The target is an HPt domain-containing protein from Shewanella.

Target sequence, possibly a single domain of the protein: MKNSPQILNPKIMRDLIGNDPTLIAQFKQDFVNQARSSLRELATHYNNREFKGLKQGAHFLKTSAKAIGAEEVTDKLQQLEFAAIEQDMAQCKQLIIQLKNALQSLIEVINS

Starting nanobody, numbered sequentially rather than by an antibody scheme: DVQLVESGGGLVQPGGSLRLSCVASGFNLRLFATGWVRQAPGKGLEWVSDIFPLGDTFYADSVKGRFAISRDNAKNTLYLQMNRLKPEDTAVYYCARHSGPFGRPGRLDNIIAGQGTQVTVSS

Computed backbone of the complex, before any changes:
Amino acid sequence: MKNSPQILNPKIMRDLIGNDPTLIAQFKQDFVNQARSSLRELATHYNNREFKGLKQGAHFLKTSAKAIGAEEVTDKLQQLEFAAIEQDMAQCKQLIIQLKNALQSLIEVINS
Amino acid sequence: DVQLVESGGGLVQPGGSLRLSCVASGFNLRLFATGWVRQAPGKGLEWVSDIFPLGDTFYADSVKGRFAISRDNAKNTLYLQMNRLKPEDTAVYYCARHSGPFGRPGRLDNIIAGQGTQVTVSS
């Protein structure tokens, strides 16, 4: 049985990188920068009804979110990828909003 | 310093196979998005494949199903298995690291690459 997804699971980067606080901070900041750009691209794909772009963009950002341990963001991206495969416009819109909120929560945790 | 040294290129007939290797030094290969790009005679750089820190892989449409990227993190070595080679695969192949821990698959800006290894597919 899986636990609820964490905003940021620190074990993931610790297992990947080891005890290197400077590099861990760099991973976090690189992800935040990528995520902001990706969110704009996802919104554009949604507005243009480009489901392939939505699917691919969600999948790409998900691989990075997993690597830093952003489990809530990962969960929303997985659902968005699935909604894009199903071409469910209403669900894609709702999930993009939820993804934006999850990213904001993550940024607050990273900056605390 | 960051270094990438490619090997394994050569001359092969159409339909043949080659396995490229890339030994990385100066960084831990498993911590970066890394991959392969190529440059055909007289053309610009073309992205081939990437592998991401947790092992997810991405391929250009032109090579999907024929090429397989892999790595051995203990040896800090990246591989490209190339099967069913075609004359249009003729190029210098470069091992490449993206500028940060993450990169967009298929982006070529700000990559660090090695000296390359020649692959020639000809009868």

Every structure and every effect on binding described here is a computed prediction, not a measurement.

We begin with a candidate that changes the binder's Ala33 to Gly, Pro105 to Leu and Arg107 to Tyr. The combination is predicted to be harmless but no improvement, so we keep the starting design. Position 33 has no stable contact either way. In the binder's CDR3 loop, Leu105 loses proline's contact with target Phe60, while Tyr107 packs against and hydrogen-bonds to target Glu41, which arginine only grazed. Binder Leu31 also leaves target Ile17, so gains and losses may cancel.

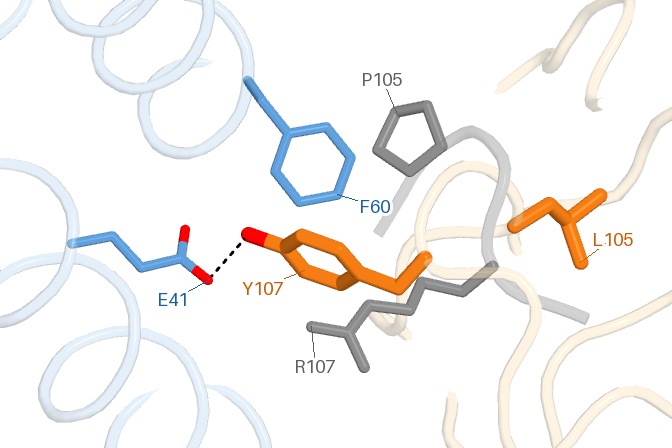
Arg107 to Tyr and Pro105 to Leu, with old side chains gray, new ones orange, and target Glu41 and Phe60 blue. Each close-up shows one of several predicted models, with close polar atoms joined by dashes; the text counts only contacts that most of the models share.

Now take Leu31 to Ile, in CDR1. It scores about level with the start and is set aside. Leucine lies against target Leu16, Ile17 and Phe27, and isoleucine retains only Ile17. Meanwhile CDR3 picks up target Gln26 and Gln34 and gives up Phe31, which looks like an even trade.

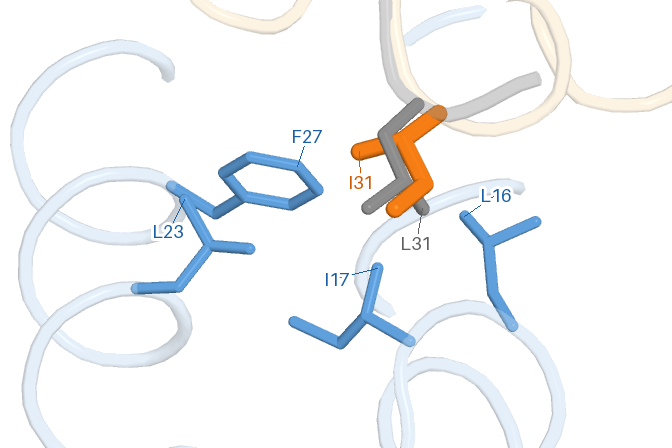
Leu31 to Ile beside target Leu16, Ile17, Leu23 and Phe27.

The next candidate combines Phe52 to Leu, Phe58 to Val and Pro105 to Ala, and is computed to be unfavorable. In the CDR2 region, position 52 moves from target Phe60 to Thr63, and position 58 does the reverse. Ala105 only skims target Phe60, and binder Arg104 leaves it. Smaller side chains probably cover this helix less well, despite a new salt bridge from binder Asp61 to target Lys52, but we cannot blame any single edit.

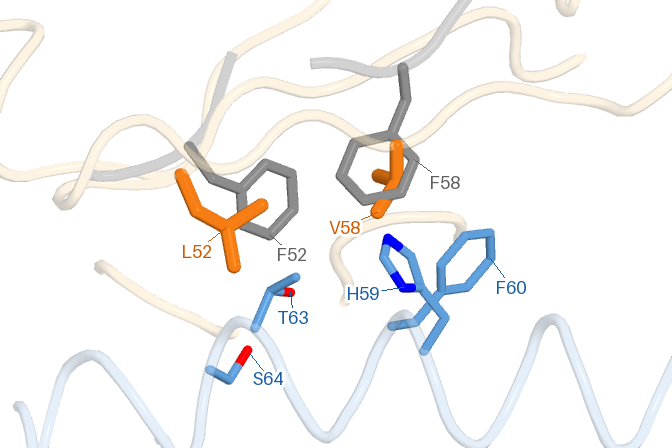
Phe58 to Val and Phe52 to Leu with target His59, Phe60, Thr63 and Ser64.

What about Arg104 to Lys? It is predicted to be neutral, and the start remains the best design so far. Lysine keeps the positive charge, the salt bridge to target Glu41 and the packing against target Phe60.

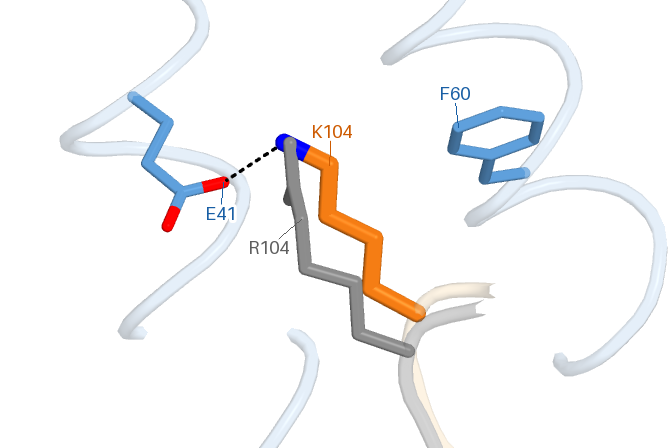
Arg104 to Lys with target Glu41 and Phe60.

Staying in CDR3, we come to Pro101 to Phe. This is predicted to be helpful and gives a new best design so far. Proline touches target Phe27 and Asp30. Phenylalanine keeps both, reaches along the helix to Leu23 and Gln26, and hydrogen-bonds to Asp30 through its backbone. The broad ring probably buries more surface, and replacing proline also supplies a backbone NH that can donate a hydrogen bond.

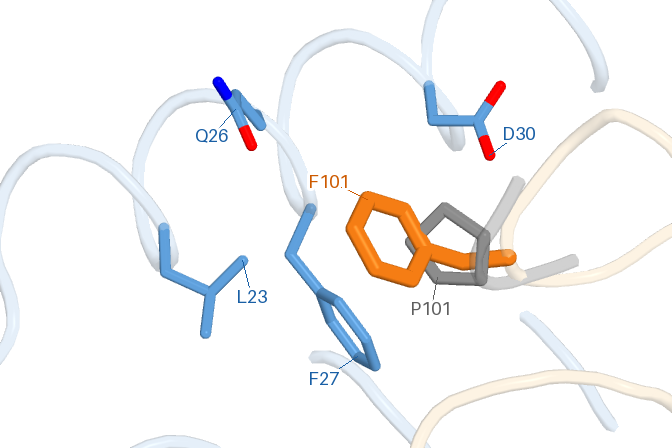
Pro101 to Phe with target Leu23, Gln26, Phe27 and Asp30.

From that design, Phe101 to Ile scores far below its parent. The backbone bond to target Asp30 survives, as does contact with Gln26 and Phe27, but packing against Leu23 and Asp30 goes. A short, branched side chain apparently cannot span what the ring does.

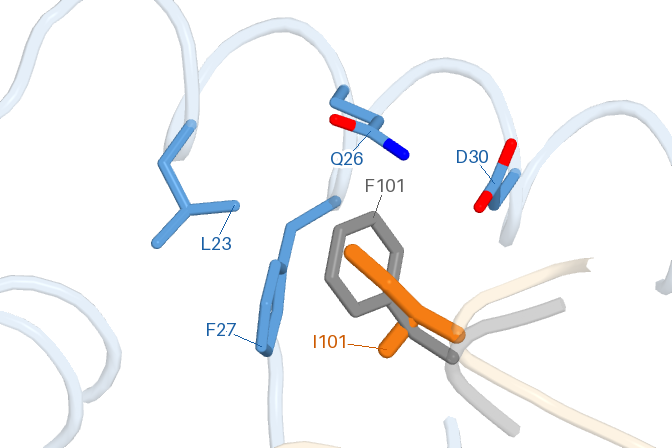
Phe101 to Ile with target Leu23, Gln26, Phe27 and Asp30.

At the same position, Phe101 to Met is computed to be unfavorable, so Phe101 stays. Methionine also keeps the backbone bond, yet its side chain rests only on target Phe27. Both replacements suggest that the ring matters beyond the hydrogen bond, though the contacts do not explain why isoleucine suffers more.

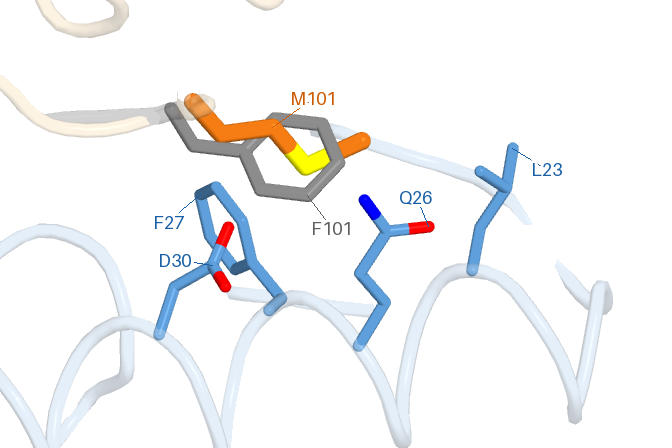
Phe101 to Met with target Leu23, Gln26, Phe27 and Asp30.

Two residues along, Gly103 to Thr is predicted to be harmful. Glycine's backbone hydrogen-bonds to target Gln34, whereas threonine merely brushes Gln34 and Phe60. A salt bridge that binder Arg107 has by now formed with target Glu41 also breaks, and extra packing by binder Phe52 and Phe102 does not appear to compensate. The loop may need glycine's small size or flexibility to approach the helix.

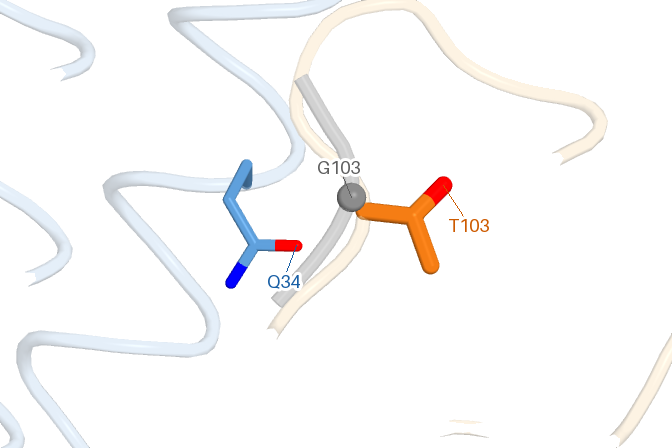
Gly103 to Thr with target Gln34.

Next door, Arg104 to Ser scores about the same as the best design so far, which stays unchanged. Serine gives up the salt bridge to target Glu41 and makes only glancing contact with target Gln34. That charge pair seems to contribute little, as is common when water competes for the charges.

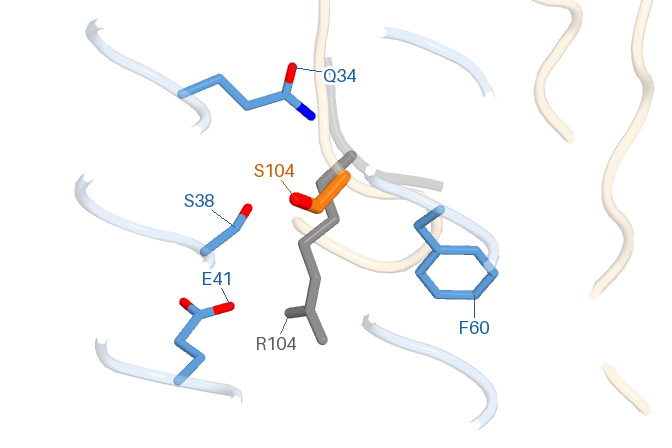
Arg104 to Ser with target Gln34, Ser38, Glu41 and Phe60.

Over in CDR2, Leu54 to Val scores below the best design so far. Both side chains sit against target Lys66 and Ala67, so the contacts leave this unexplained. Perhaps the shorter valine fits less snugly.

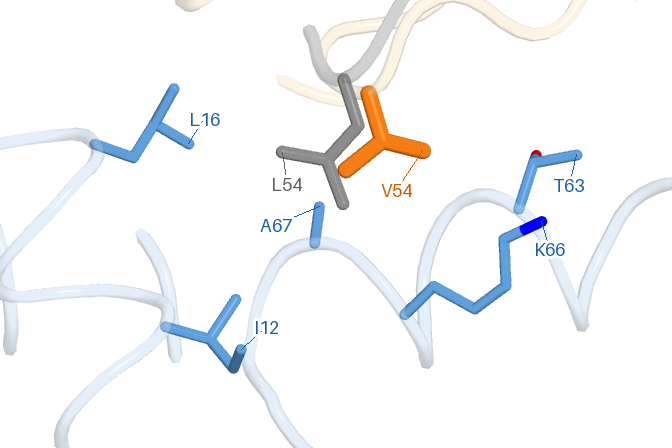
Leu54 to Val with target Ile12, Leu16, Thr63, Lys66 and Ala67.

Consider Phe52 to Ala, Phe102 to Leu and Arg107 to Glu together. This candidate is predicted to be harmful. Binder Phe102 nestles among target Phe27, Asp30, Phe31, Ser64, Ala67 and Ile68. Leucine loses Asp30, Ala67 and Ile68, although its backbone bonds to target Gln34. Ala52 no longer reaches target Thr63, Glu107 cannot form the salt bridge to the likewise negative target Glu41, and binder Leu31 slips off target Leu16. Any of these losses could contribute.

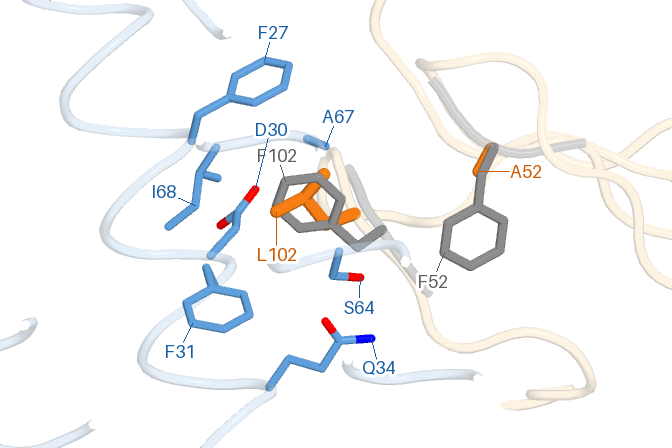
Phe102 to Leu and Phe52 to Ala with target Phe27, Asp30, Phe31, Gln34, Ser64, Ala67 and Ile68.

Another candidate carries Arg30 to Tyr, Leu31 to Val and Gly103 to Tyr, and is computed to be strongly unfavorable. Tyr30 still touches target Leu16 but lacks arginine's hydrogen bond to its backbone. Position 31 shifts from target Leu16 to Ile17, and Tyr103 loses the backbone bond to target Gln34. That echoes threonine at 103, though here the three effects cannot be separated.

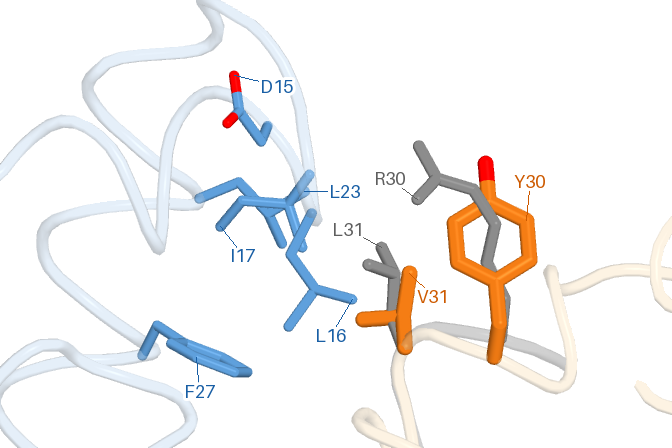
Leu31 to Val and Arg30 to Tyr with target Asp15, Leu16, Ile17, Leu23 and Phe27.

Now Pro105 to Leu appears alone. It is predicted to be harmless, with no gain, and is not adopted. Position 105 lets go of target Phe60, and binder Arg104 loses its salt bridge to target Glu41. Binder Phe52 settles against Phe60, however, which may make up the difference.

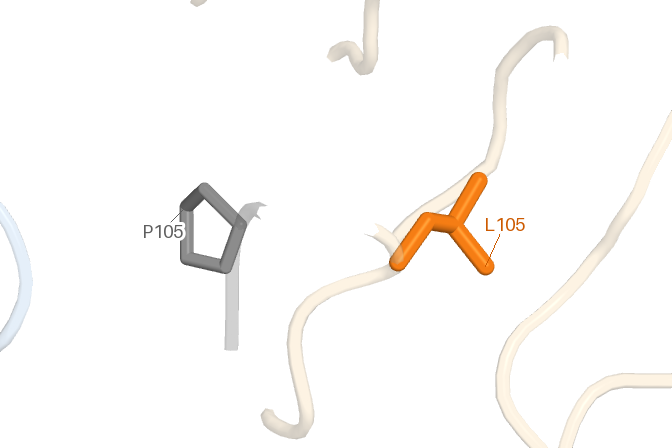
Pro105 to Leu, with the old binder laid onto the new pose and no target residue near enough to draw.

At the edge of CDR2, Phe58 to Met is computed to be favorable, and we carry it forward. Methionine keeps target His59 and Phe60 and exchanges Thr63 for Gln56. Binder Phe52 gains target Phe60, while binder Phe102 loses target Ala67. A flexible hydrophobic chain may follow this helix better than a rigid ring and leave room for Phe52.

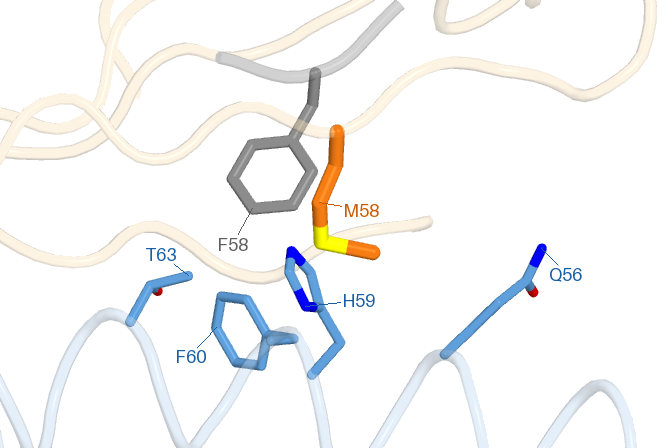
Phe58 to Met with target Gln56, His59, Phe60 and Thr63.

On that background come Arg30 to Tyr, Phe102 to Arg and Pro105 to Ile. The candidate scores far below the best design so far. It cannot be placed reliably on the target, so its contacts are unknown. Burying a charge in the largely nonpolar site of binder Phe102 is a plausible cause, but the edits also replace residues that held target Leu16 and Phe60.

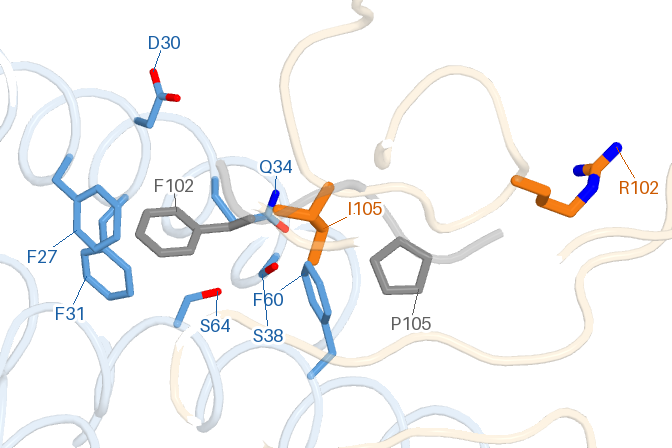
Phe102 to Arg and Pro105 to Ile, laid onto the earlier design's pose, with target Phe27, Asp30, Phe31, Gln34, Ser38, Phe60 and Ser64.

Next we have Leu31 to Ile, Arg104 to Ser and Pro105 to Leu. Together they are predicted to be helpful, and all three enter the best design so far. Ile31 holds target Leu16 and adds Ile17, while Leu105 holds target Phe60 and adds Gln56. Position 104 touches the target only lightly before and after. Binder Arg30 gains a hydrogen bond to the backbone of target Asp15, and binder Pro53 loses target Phe27. Notice that each edit, alone on an earlier design, comes out neutral. The benefit may depend on their combination, on Met58, or on both.

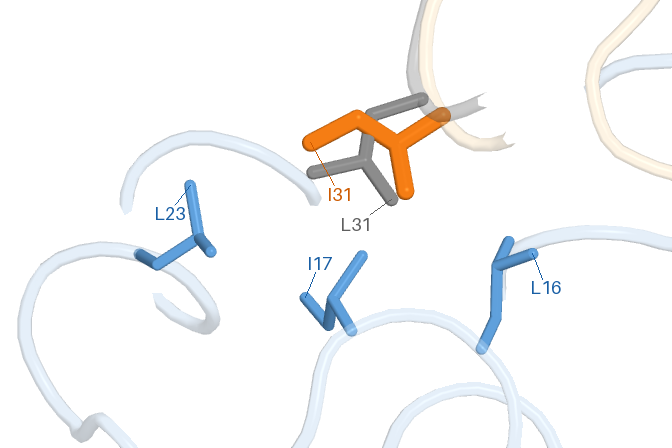
Leu31 to Ile with target Leu16, Ile17 and Leu23.

How does Phe52 to Met fare? It is predicted to be very harmful, so phenylalanine stays. Both side chains contact target Phe60 and Thr63, but the surroundings change. Backbone hydrogen bonds from binder Thr57 to target His59 and from binder Gly103 to target Gln34 disappear, and binder Met58 leaves target Gln56, although binder Ser104 closes in on Phe60. The rigid ring may brace the neighboring loops.

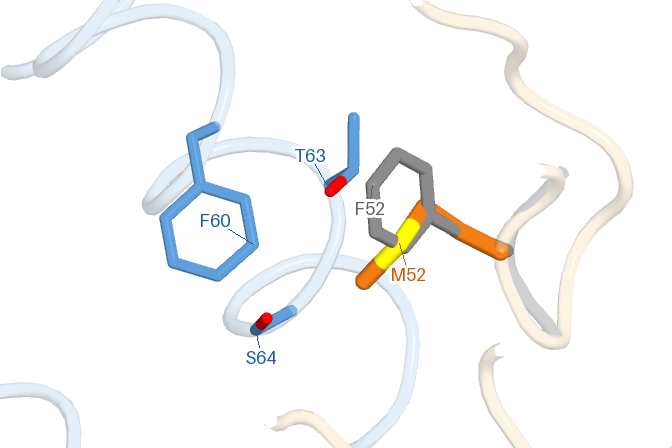
Phe52 to Met with target Phe60, Thr63 and Ser64.

Back in CDR1, Asn28 to Lys is computed to be neutral and is not kept. Neither residue engages the target consistently, which probably explains why the added charge matters so little.

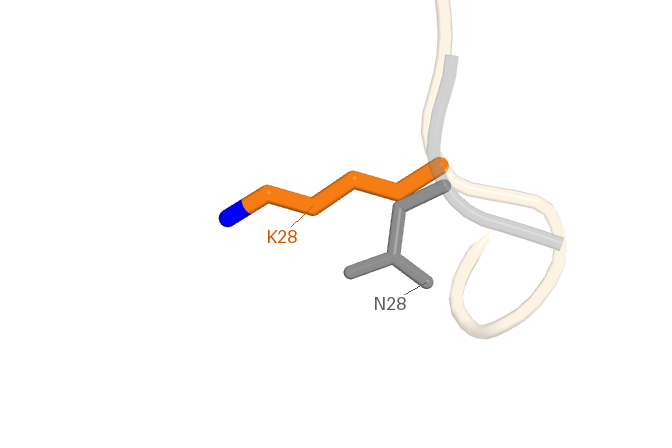
Asn28 to Lys, with no target residue near enough to draw.

The best design overall therefore carries Leu31 to Ile, Phe58 to Met, Pro101 to Phe, Arg104 to Ser and Pro105 to Leu. It scores far above the start, and its interface is predicted with confidence.

Its sequence is: DVQLVESGGGLVQPGGSLRLSCVASGFNLRIFATGWVRQAPGKGLEWVSDIFPLGDTMYADSVKGRFAISRDNAKNTLYLQMNRLKPEDTAVYYCARHSGFFGSLGRLDNIIAGQGTQVTVSS

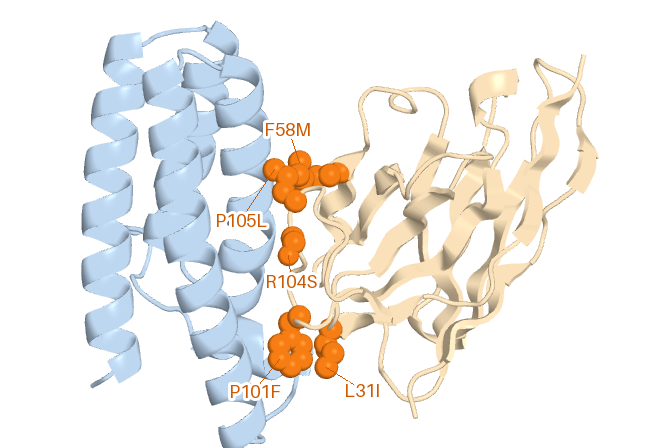
The whole final complex, with the target pale blue, the binder pale orange and side chains that differ from the start as orange spheres.

So what does this target want? The predictions favor broad hydrophobic coverage of its helices, built around three binder phenylalanines. Phe101 spans target Leu23, Gln26, Phe27 and Asp30, and Phe52 covers target Phe60 and Thr63. Single edits support both rings. Phe102 fills the site around target Phe27, Phe31, Ser64 and Ile68, though its replacements come only in combinations.

Around that core, the predictions favor methionine over phenylalanine at binder position 58 and leucine over valine at 54. Ile31, Ser104 and Leu105 are favored as a set, extending the packing to target Ile17 and Gln56. They also favor keeping Gly103, with its backbone bond to target Gln34. Binder Arg30 bonds to the target backbone at Asp15 and Leu16, and binder Asp56 and Asp61 pair with target Lys66 and Lys52, respectively, but no candidate isolates their worth.

The changes to avoid, by these predictions, are giving up the rings at binder positions 52 and 101, shortening 54, adding a side chain at 103, and probably shrinking or charging 102. A positive charge at 104 appears dispensable, and adding one at 28 brings no predicted gain in binding.